Reading a Nanobody Interface on Thioredoxin

The target is thioredoxin from Pontimonas, a member of a family of small redox proteins. The site is a largely hydrophobic patch where a helix and the loop after it meet neighbouring strands, with glutamates along its edges. The binder is a 126-residue nanobody that approaches with its CDR2 and CDR3 loops.

Target sequence: MPVTITLIGKPGCHLCDDARAVIAEVADDALDVEFDEVSLDDNPLWSELYGELIPVVLVNGKELAHWRVDKKELSHAVNTALAEAS

Starting nanobody: QVQLVESGGGPVEAGGSLRLSCAASGRDASTSDRAWFRQAPGKEREFLSVLLWEFGRSSIADSVKGRFTMSRDPAKITVYLQMNGLKPEDTAVYYCAADTPYINLYFEEPSSWADWGQGTQVTVSS

Co-folded model of the target and the binder:
């Protein structure tokens, strides 16, 4: 089953560009990884909860990091999730 | 694994106020996020509010925004639901829920929460 990496952000979020680049590198190295980007603008409750935490990176819906994401930490989380899915 | 106990329910007249409490204990009690839901007879559980425990930040469902407020007391490991301007339509069993500390985009869904209290009855008379 695929592992989903989710980036929570909003339009005009420059810090999200750094996170997106890290996600792209990790997704390129792995089979069965999907990337989903979620805008806080899509749900007002998300904005209220997460507005000061963006960008947020989730792996299978669970927060891995906010503001900045480390490639090694993301790779480890993705590989762990892939192993659990098999 | 968080044990949750709701209290503060009971009968109340329309227009009145109640404050519900949900005391938590167990291994993850001081790190788990919290939510309030309610269930009226014959209905599915309805999301009311969520609180991110670590940050003390909360959100309230639109249906009760302006009347209900969620808060916490970290010293007592307790969350509260302050309910004002109560209406007969608010009659329900009120539940608190908790889950391990991580982001949950599906916090409005009862199935996304691992631990639940037994509920406290609120009955609003007209």
């Amino acid at each position: 089953m695929p592992v989903t990496i989710t980036l929570i952000g909003k339009p005009g979020c420059h810090l999200c560009d750094d996170a997106r680049a890290v996600i792209a590198e990790v997704a390129d190295d792995a089979l069965d990884v999907e990337f989903d980007e979620v805008s806080l603008d899509d749900n007002p409750l998300w904005s209220e909860l997460y507005g000061e935490l963006i960008p947020v990176v989730l792996v299978n819906g669970k927060e891995l990091a906010h503001w900045r994401v480390d490639k090694k930490e993301l790779s480890h989380a993705v590989n762990t999730a892939l192993a659990e899915a098999s | 694994q968080v044990q949750l106990v709701e209290s503060g329910g009971g009968p109340v007249e329309a227009g009145g106020s109640l404050r519900l409490s949900c005391a938590a204990s167990g291994r993850d009690a001081s790190t788990s996020d919290r939510a309030w839901f309610r269930q009226a007879p014959g209905k599915e559980r309805e999301f009311l509010s969520v609180l991110l425990w670590e940050f003390g930040r909360s959100s309230i469902a639109d249906s009760v925004k302006g009347r209900f407020t969620m808060s916490r007391d970290p010293a007592k490991i307790t969350v509260y639901l302050q309910m004002n301007g109560l209406k007969p339509e608010d009659t329900a069993v009120y539940y608190c829920a908790a889950d391990t500390p991580y982001i949950n985009l599906y916090f409005e869904e009862p199935s996304s929460w691992a631990d639940w209290g037994q509920g406290t009855q609120v009955t609003v008379s007209s």

Residues are numbered sequentially along each chain, without an antibody numbering scheme. All structures and rankings here are computed predictions, and none is a laboratory measurement. Each variant is built on the reference, the best design so far, and compared with it. Changes are always in the binder.

1. Q: What happens with Glu108Ser, in CDR3? A: The variant ranks lower. Glu108 only grazes the target's Asn43 and Leu45, yet with serine the binder cannot be placed with confidence. Such light contacts do not explain the loss, and the starting design remains the reference.

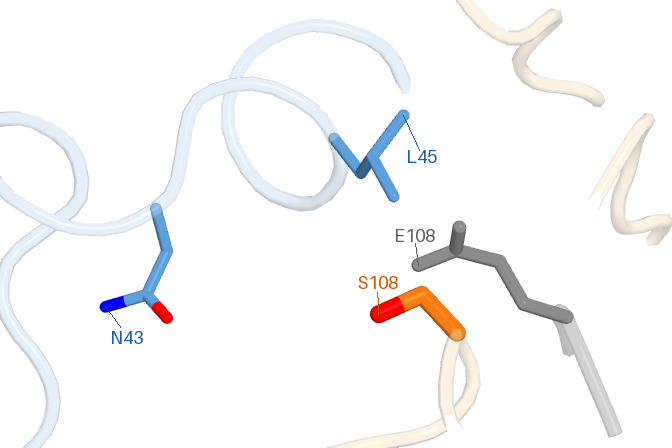
Glu108Ser beside Asn43 and Leu45, with the old side chain gray, the new one orange and target residues blue, as in all close-ups. Each close-up shows one of several predicted models, with close polar atoms joined by dashes; only those that persist from model to model count as bonds in the text.

2. Q: How do Ile103Tyr, Leu105Trp and Phe107Met fare together in CDR3? A: They rank worse. The original trio covers a hydrophobic surface: Ile103 lies against the target's Tyr50, Val56 and Leu58, Leu105 against Ile8, Trp46, Tyr50 and Leu58, and Phe107 against Leu45, Trp46 and Leu49. The variant has no reliable pose. Two new rings may crowd the site, though no single change can be blamed.

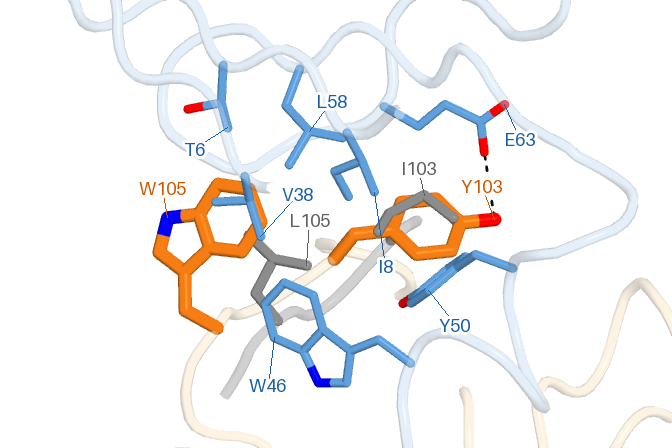
Leu105Trp and Ile103Tyr near the target's Ile8, Trp46, Tyr50 and Leu58.

3. Q: What about Leu52Met and Phe55Val in CDR2, with Leu105Tyr? A: This is a poorer predicted binder. In the reference, Leu52 rests on the target's Leu49 and Tyr50, and Phe55 on Leu53. The variant's placement is uncertain. A tyrosine ring may fit badly where Leu105 sits, but the CDR2 changes could also contribute.

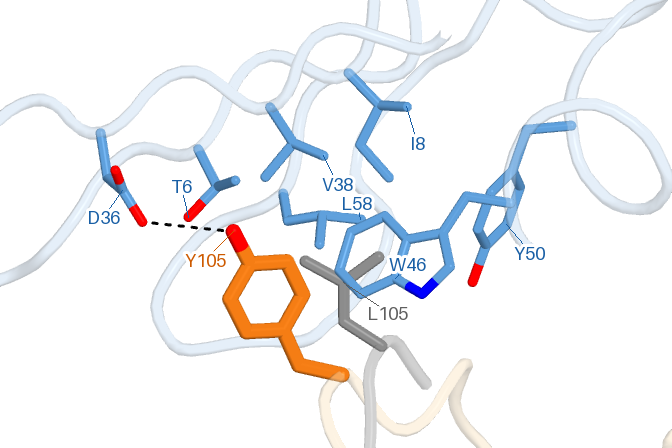
Leu105Tyr among the target's Ile8, Val38, Trp46 and Tyr50.

4. Q: Where does Leu52Glu with Asn104Ile and Leu105Trp rank? A: Below the reference. Glutamate brings a charge to a position facing the target's Leu49 and Tyr50, plausibly a cost, and position 105 grows bulkier. Asn104 hydrogen-bonds to Tyr50 through its backbone, which isoleucine could in principle also do, but there is no dependable pose in which to check.

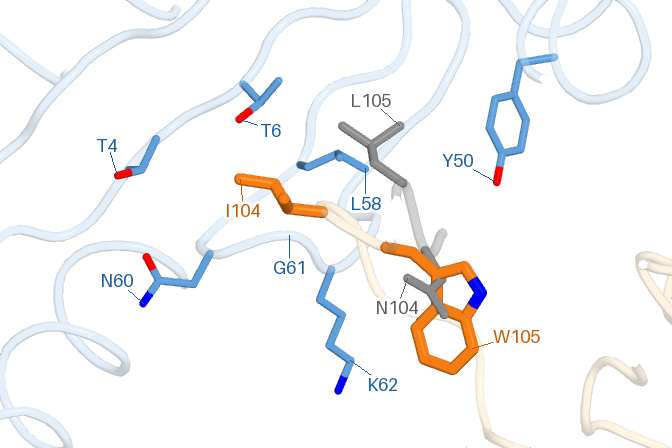
Leu105Trp and Asn104Ile laid onto the earlier design's pose, near the target's Tyr50, Leu58 and Asn60.

5. Q: What follows from Val50Phe and Ser58Met in CDR2, plus Ile103Leu? A: The design ranks worse. Val50 touches the target's Leu49, while Ser58 only brushes Glu48 and Leu49. Both become much larger and might obstruct the approach to the helix. With the binding geometry unresolved, their effects cannot be separated from that of Leu103.

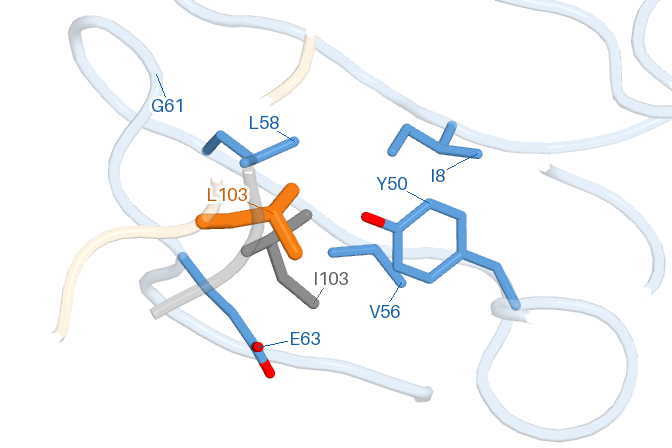
Ile103Leu near the target's Ile8, Tyr50, Val56 and Leu58.

6. Q: How does the combination Leu52Ile, Ser59Ala and Leu105Asn do? A: It ranks lower. Position 52 stays aliphatic, but alanine lacks the hydroxyl that Ser59 offers the target's Glu48, and asparagine puts a polar amide where Leu105 meets Ile8 and Trp46. Either might explain why the prediction settles on no clear arrangement.

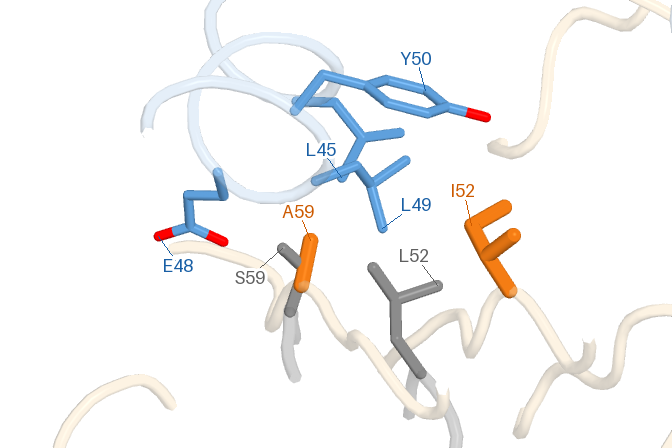
Ser59Ala and Leu52Ile beside the target's Glu48, Leu49 and Tyr50.

7. Q: What does Phe55Asn do alone? A: It ranks better and becomes the reference. Phe55 leans on the target's Leu53, whereas Asn55 has no lasting contact. The binder's Arg57 also moves its hydrogen bond from the backbone of Leu49 to that of Glu48. Perhaps a small polar residue lets CDR2 settle more easily, but the contacts alone do not account for the gain.

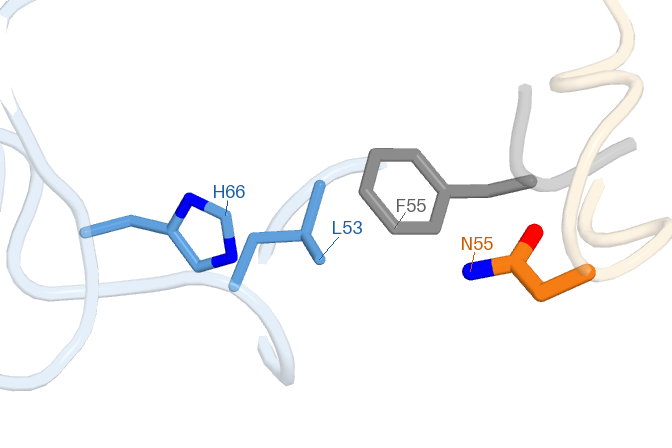
Phe55Asn near the target's Leu53 and His66.

8. Q: And Ser58Gly with Ile103Val? A: The pair ranks worse. Position 58 stays peripheral. Val103 keeps the target's Tyr50 and Val56, adds Leu58 and forms backbone hydrogen bonds with Glu63. However, the binder's Leu105, while gaining Leu58, loses its hydrogen bond to Trp46, and both it and Phe107 leave Tyr50. The new contacts seem not to repay a looser hold on the helix.

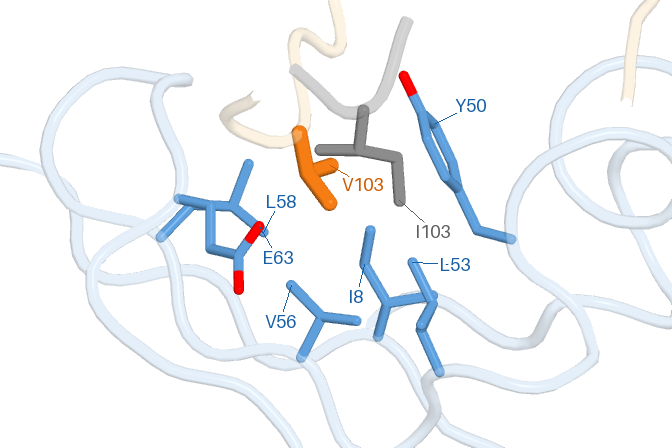
Ile103Val among the target's Tyr50, Val56, Leu58 and Glu63.

9. Q: How do Arg57Tyr and Ile103Leu compare with the reference? A: They rank about level, so neither is kept. Tyr57 lies against the target's Glu52, replacing arginine's salt bridge there and giving up the bond to the Glu48 backbone. Leu103 retains Tyr50 and Val56 and adds Ile8, while the binder's Tyr102 reaches Glu63. Leucine appears acceptable at 103 in this setting.

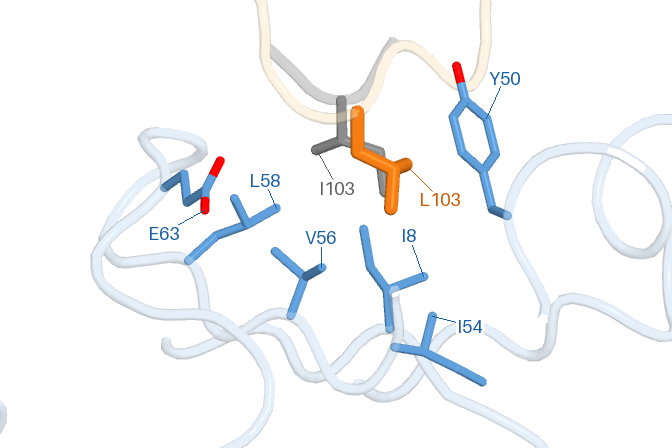
Ile103Leu near the target's Ile8, Tyr50 and Val56.

10. Q: What comes of Val50Ile and Ser59Ile? A: The ranking is essentially unchanged, and the reference stays. Ile50 meets the target's Leu49 as valine does. Ile59 trades serine's hydrogen bond to Glu48 for packing against Leu45, Glu48 and Leu49, and the binder's Lys65 loses its salt bridge to Glu48. Added nonpolar contact may roughly offset the polar losses.

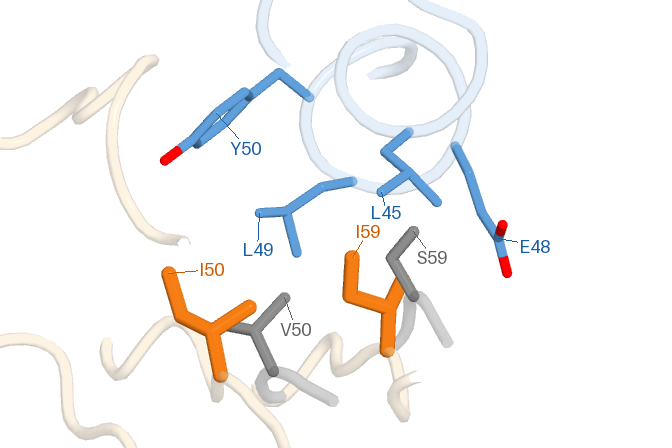
Ser59Ile and Val50Ile beside the target's Leu45, Glu48 and Leu49.

11. Q: What is the result of Ile103Thr, Leu105Ala and Phe107Leu? A: A far poorer predicted binder. All three original side chains cover the hydrophobic patch, which includes the target's Ile8, Trp46, Leu49 and Tyr50. Each becomes smaller, one also becomes polar, and no trustworthy pose remains. Together they probably leave too little nonpolar surface to anchor CDR3.

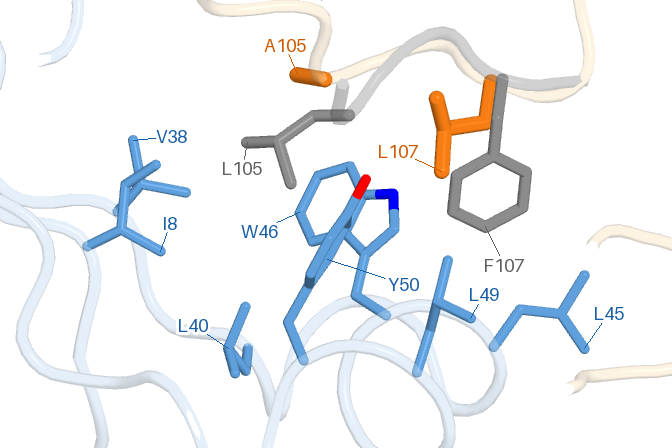
Phe107Leu and Leu105Ala laid onto the earlier design's pose, near the target's Ile8, Trp46, Leu49 and Tyr50.

12. Q: What does Arg57Val do by itself? A: It ranks about the same and is not carried forward. The salt bridge to the target's Glu52 and the bond to the Glu48 backbone give way to simple contact with Leu49. As with tyrosine here, the charge looks dispensable, perhaps because water competes for exposed ion pairs.

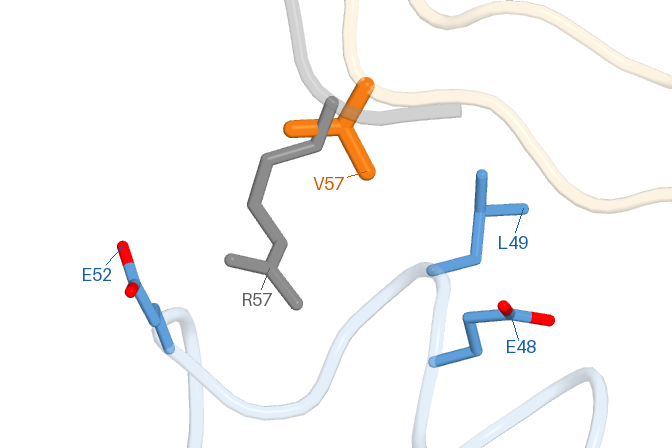
Arg57Val beside the target's Glu48, Leu49 and Glu52.

13. Q: How do Glu54Lys in CDR2 and Glu108Trp in CDR3 fare? A: They rank higher, and both join Asn55 in the reference. Glu54 has no stable partner, whereas Lys54 reaches the target's Leu53. Trp108 gives up glutamate's hydrogen bond to Asn43 but covers Trp46 as well as Leu45. The binder's Tyr102 gains Leu53 and Val56 and bonds to the Leu53 backbone, although Leu105 loses Tyr50 and Phe107 loses Trp46. Removing two negative charges near an acidic target may help, but the credit is shared.

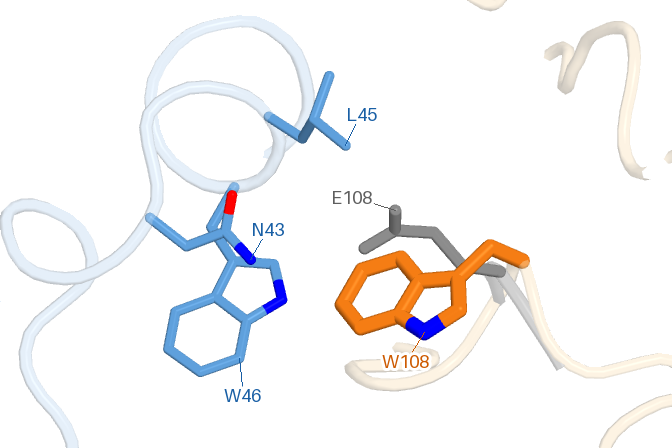
Glu108Trp beside the target's Asn43, Leu45 and Trp46.

14. Q: What about Leu52Tyr alone? A: It ranks far worse. Tyr52 keeps the target's Leu49, exchanges Tyr50 for Leu53 and hydrogen-bonds to Glu63. Meanwhile the binder's Lys54 and Tyr102 both lose Leu53. The larger ring seems to displace its neighbours, and new salt bridges from Lys54 to Glu63 and Lys65 to Glu48 do not rescue the design.

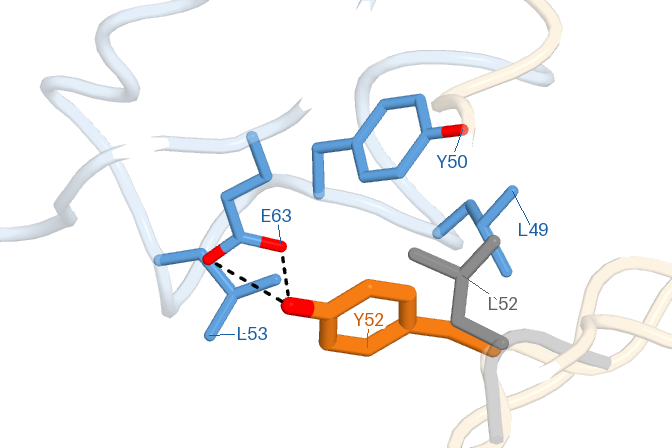
Leu52Tyr, with the old binder laid onto the new pose, near the target's Leu49, Tyr50, Leu53 and Glu63.

15. Q: Where do Lys54Gln and Ile103Pro leave the design? A: Far lower in rank. The binder shifts, and Pro103 meets the target's Asn60 and Gly61 instead of Ile8, Tyr50, Leu53 and Val56. Gln54 merely skims Glu63, and the binder's Tyr102 loses Leu53 and Val56. Proline's constrained backbone may pull CDR3 off the patch, though its effect is not isolated.

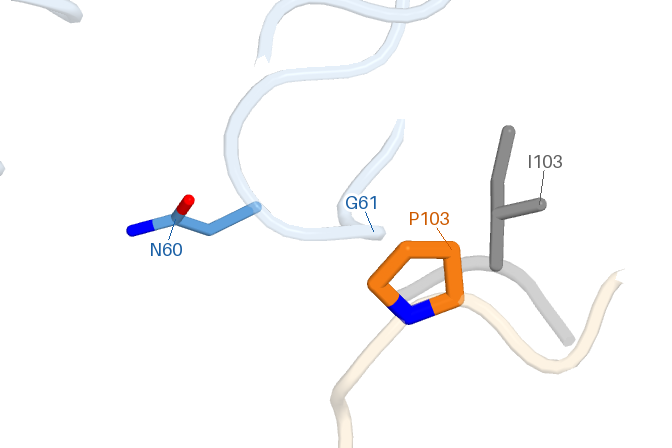
Ile103Pro, with the old binder laid onto the new pose, beside the target's Asn60 and Gly61.

16. Q: What does Tyr102Thr do on its own? A: It ranks worse. Tyr102 spans the target's Leu53, Val56, Glu63 and His66 and bonds to the Leu53 backbone, while Thr102 makes only glancing contact with Tyr50 and Gly61. The binder's Lys54 also loses Leu53, and Trp108 loses Leu45. In this setting, the shorter side chain apparently fails to engage the surface that tyrosine covers.

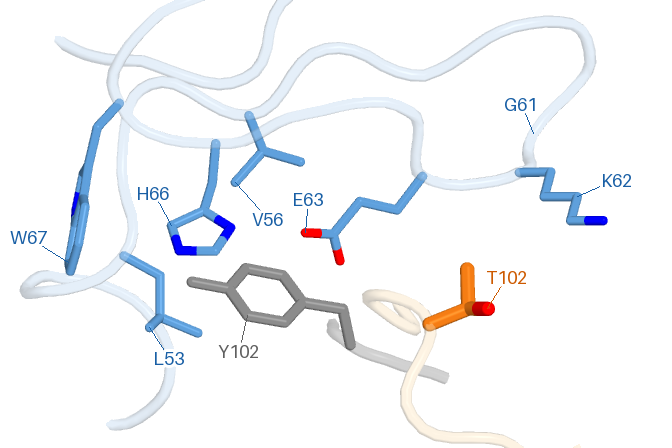
Tyr102Thr near the target's Leu53, Val56, Glu63 and His66.

17. Q: How do Leu52Ile, Pro101Arg and Tyr102Thr fare together? A: The variant ranks far better and becomes the reference. Ile52 preserves contact with the target's Leu49 and Tyr50, and Arg101 just reaches Glu63, where proline has no regular contact. Thr102 now nestles against Leu53, Val56 and His66, hydrogen-bonding to Glu63 through both backbone and side chain. The binder's Lys54 gains a bond to His66 and Asn55 one to the Leu49 backbone, although Trp108 loses Leu45 and Trp46. Since Thr102 alone ranks worse, its value depends on one or both companions. Removing proline may free the loop to seat it.

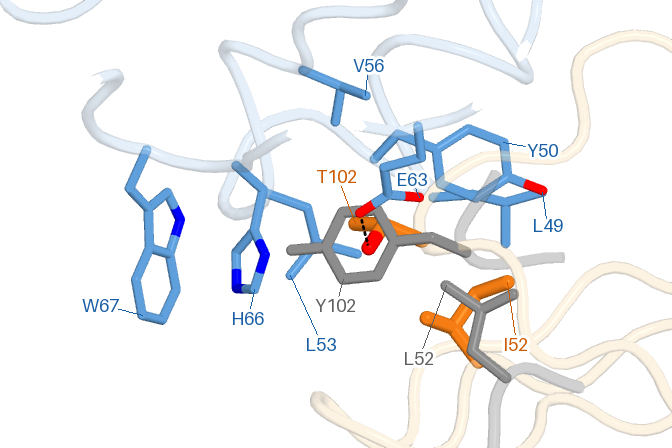
Tyr102Thr and Leu52Ile near the target's Leu49, Tyr50, Leu53, Val56, Glu63 and His66.

Variant 17 is the best overall, a far better predicted binder than the start, with a confidently modelled interface. It carries Leu52Ile, Glu54Lys, Phe55Asn, Pro101Arg, Tyr102Thr and Glu108Trp.

Final nanobody: QVQLVESGGGPVEAGGSLRLSCAASGRDASTSDRAWFRQAPGKEREFLSVLIWKNGRSSIADSVKGRFTMSRDPAKITVYLQMNGLKPEDTAVYYCAADTRTINLYFWEPSSWADWGQGTQVTVSS

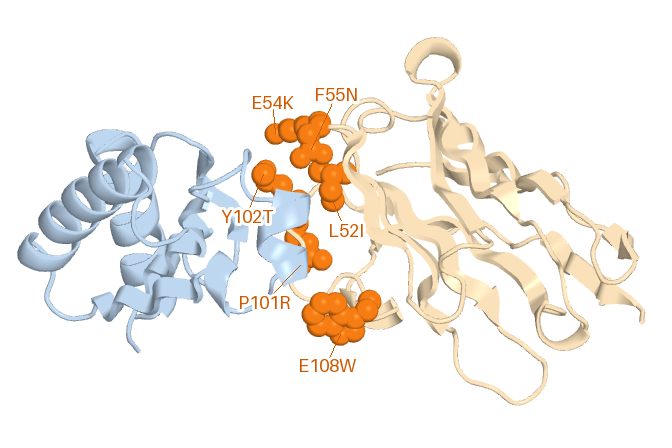
The final complex, with the target pale blue, the binder pale orange and side chains that differ from the start as orange spheres.

What does this target want? The predictions favor a hydrophobic CDR3 core: isoleucine or leucine at 103 against the target's Ile8, Tyr50 and Val56, Leu105 against Ile8 and Trp46, and Phe107 against Leu45 and Leu49. Backbone hydrogen bonds from binder positions 104 and 105 to Tyr50 and Trp46 accompany this packing. Every variant that replaces Leu105 ranks lower, though always with other changes present.

Around that core, they favor compact aliphatic side chains at 50 and 52 over the target's Leu49, asparagine over phenylalanine at 55, and Lys54 with Trp108, tested only as a pair. Thr102 suits the target's Glu63 when Arg101 and Ile52 come with it, while positions 57 and 59 appear tolerant. They disfavor tyrosine at 52, serine at 108, combinations that shrink or crowd the core, and new polar contacts gained at the expense of hydrophobic packing.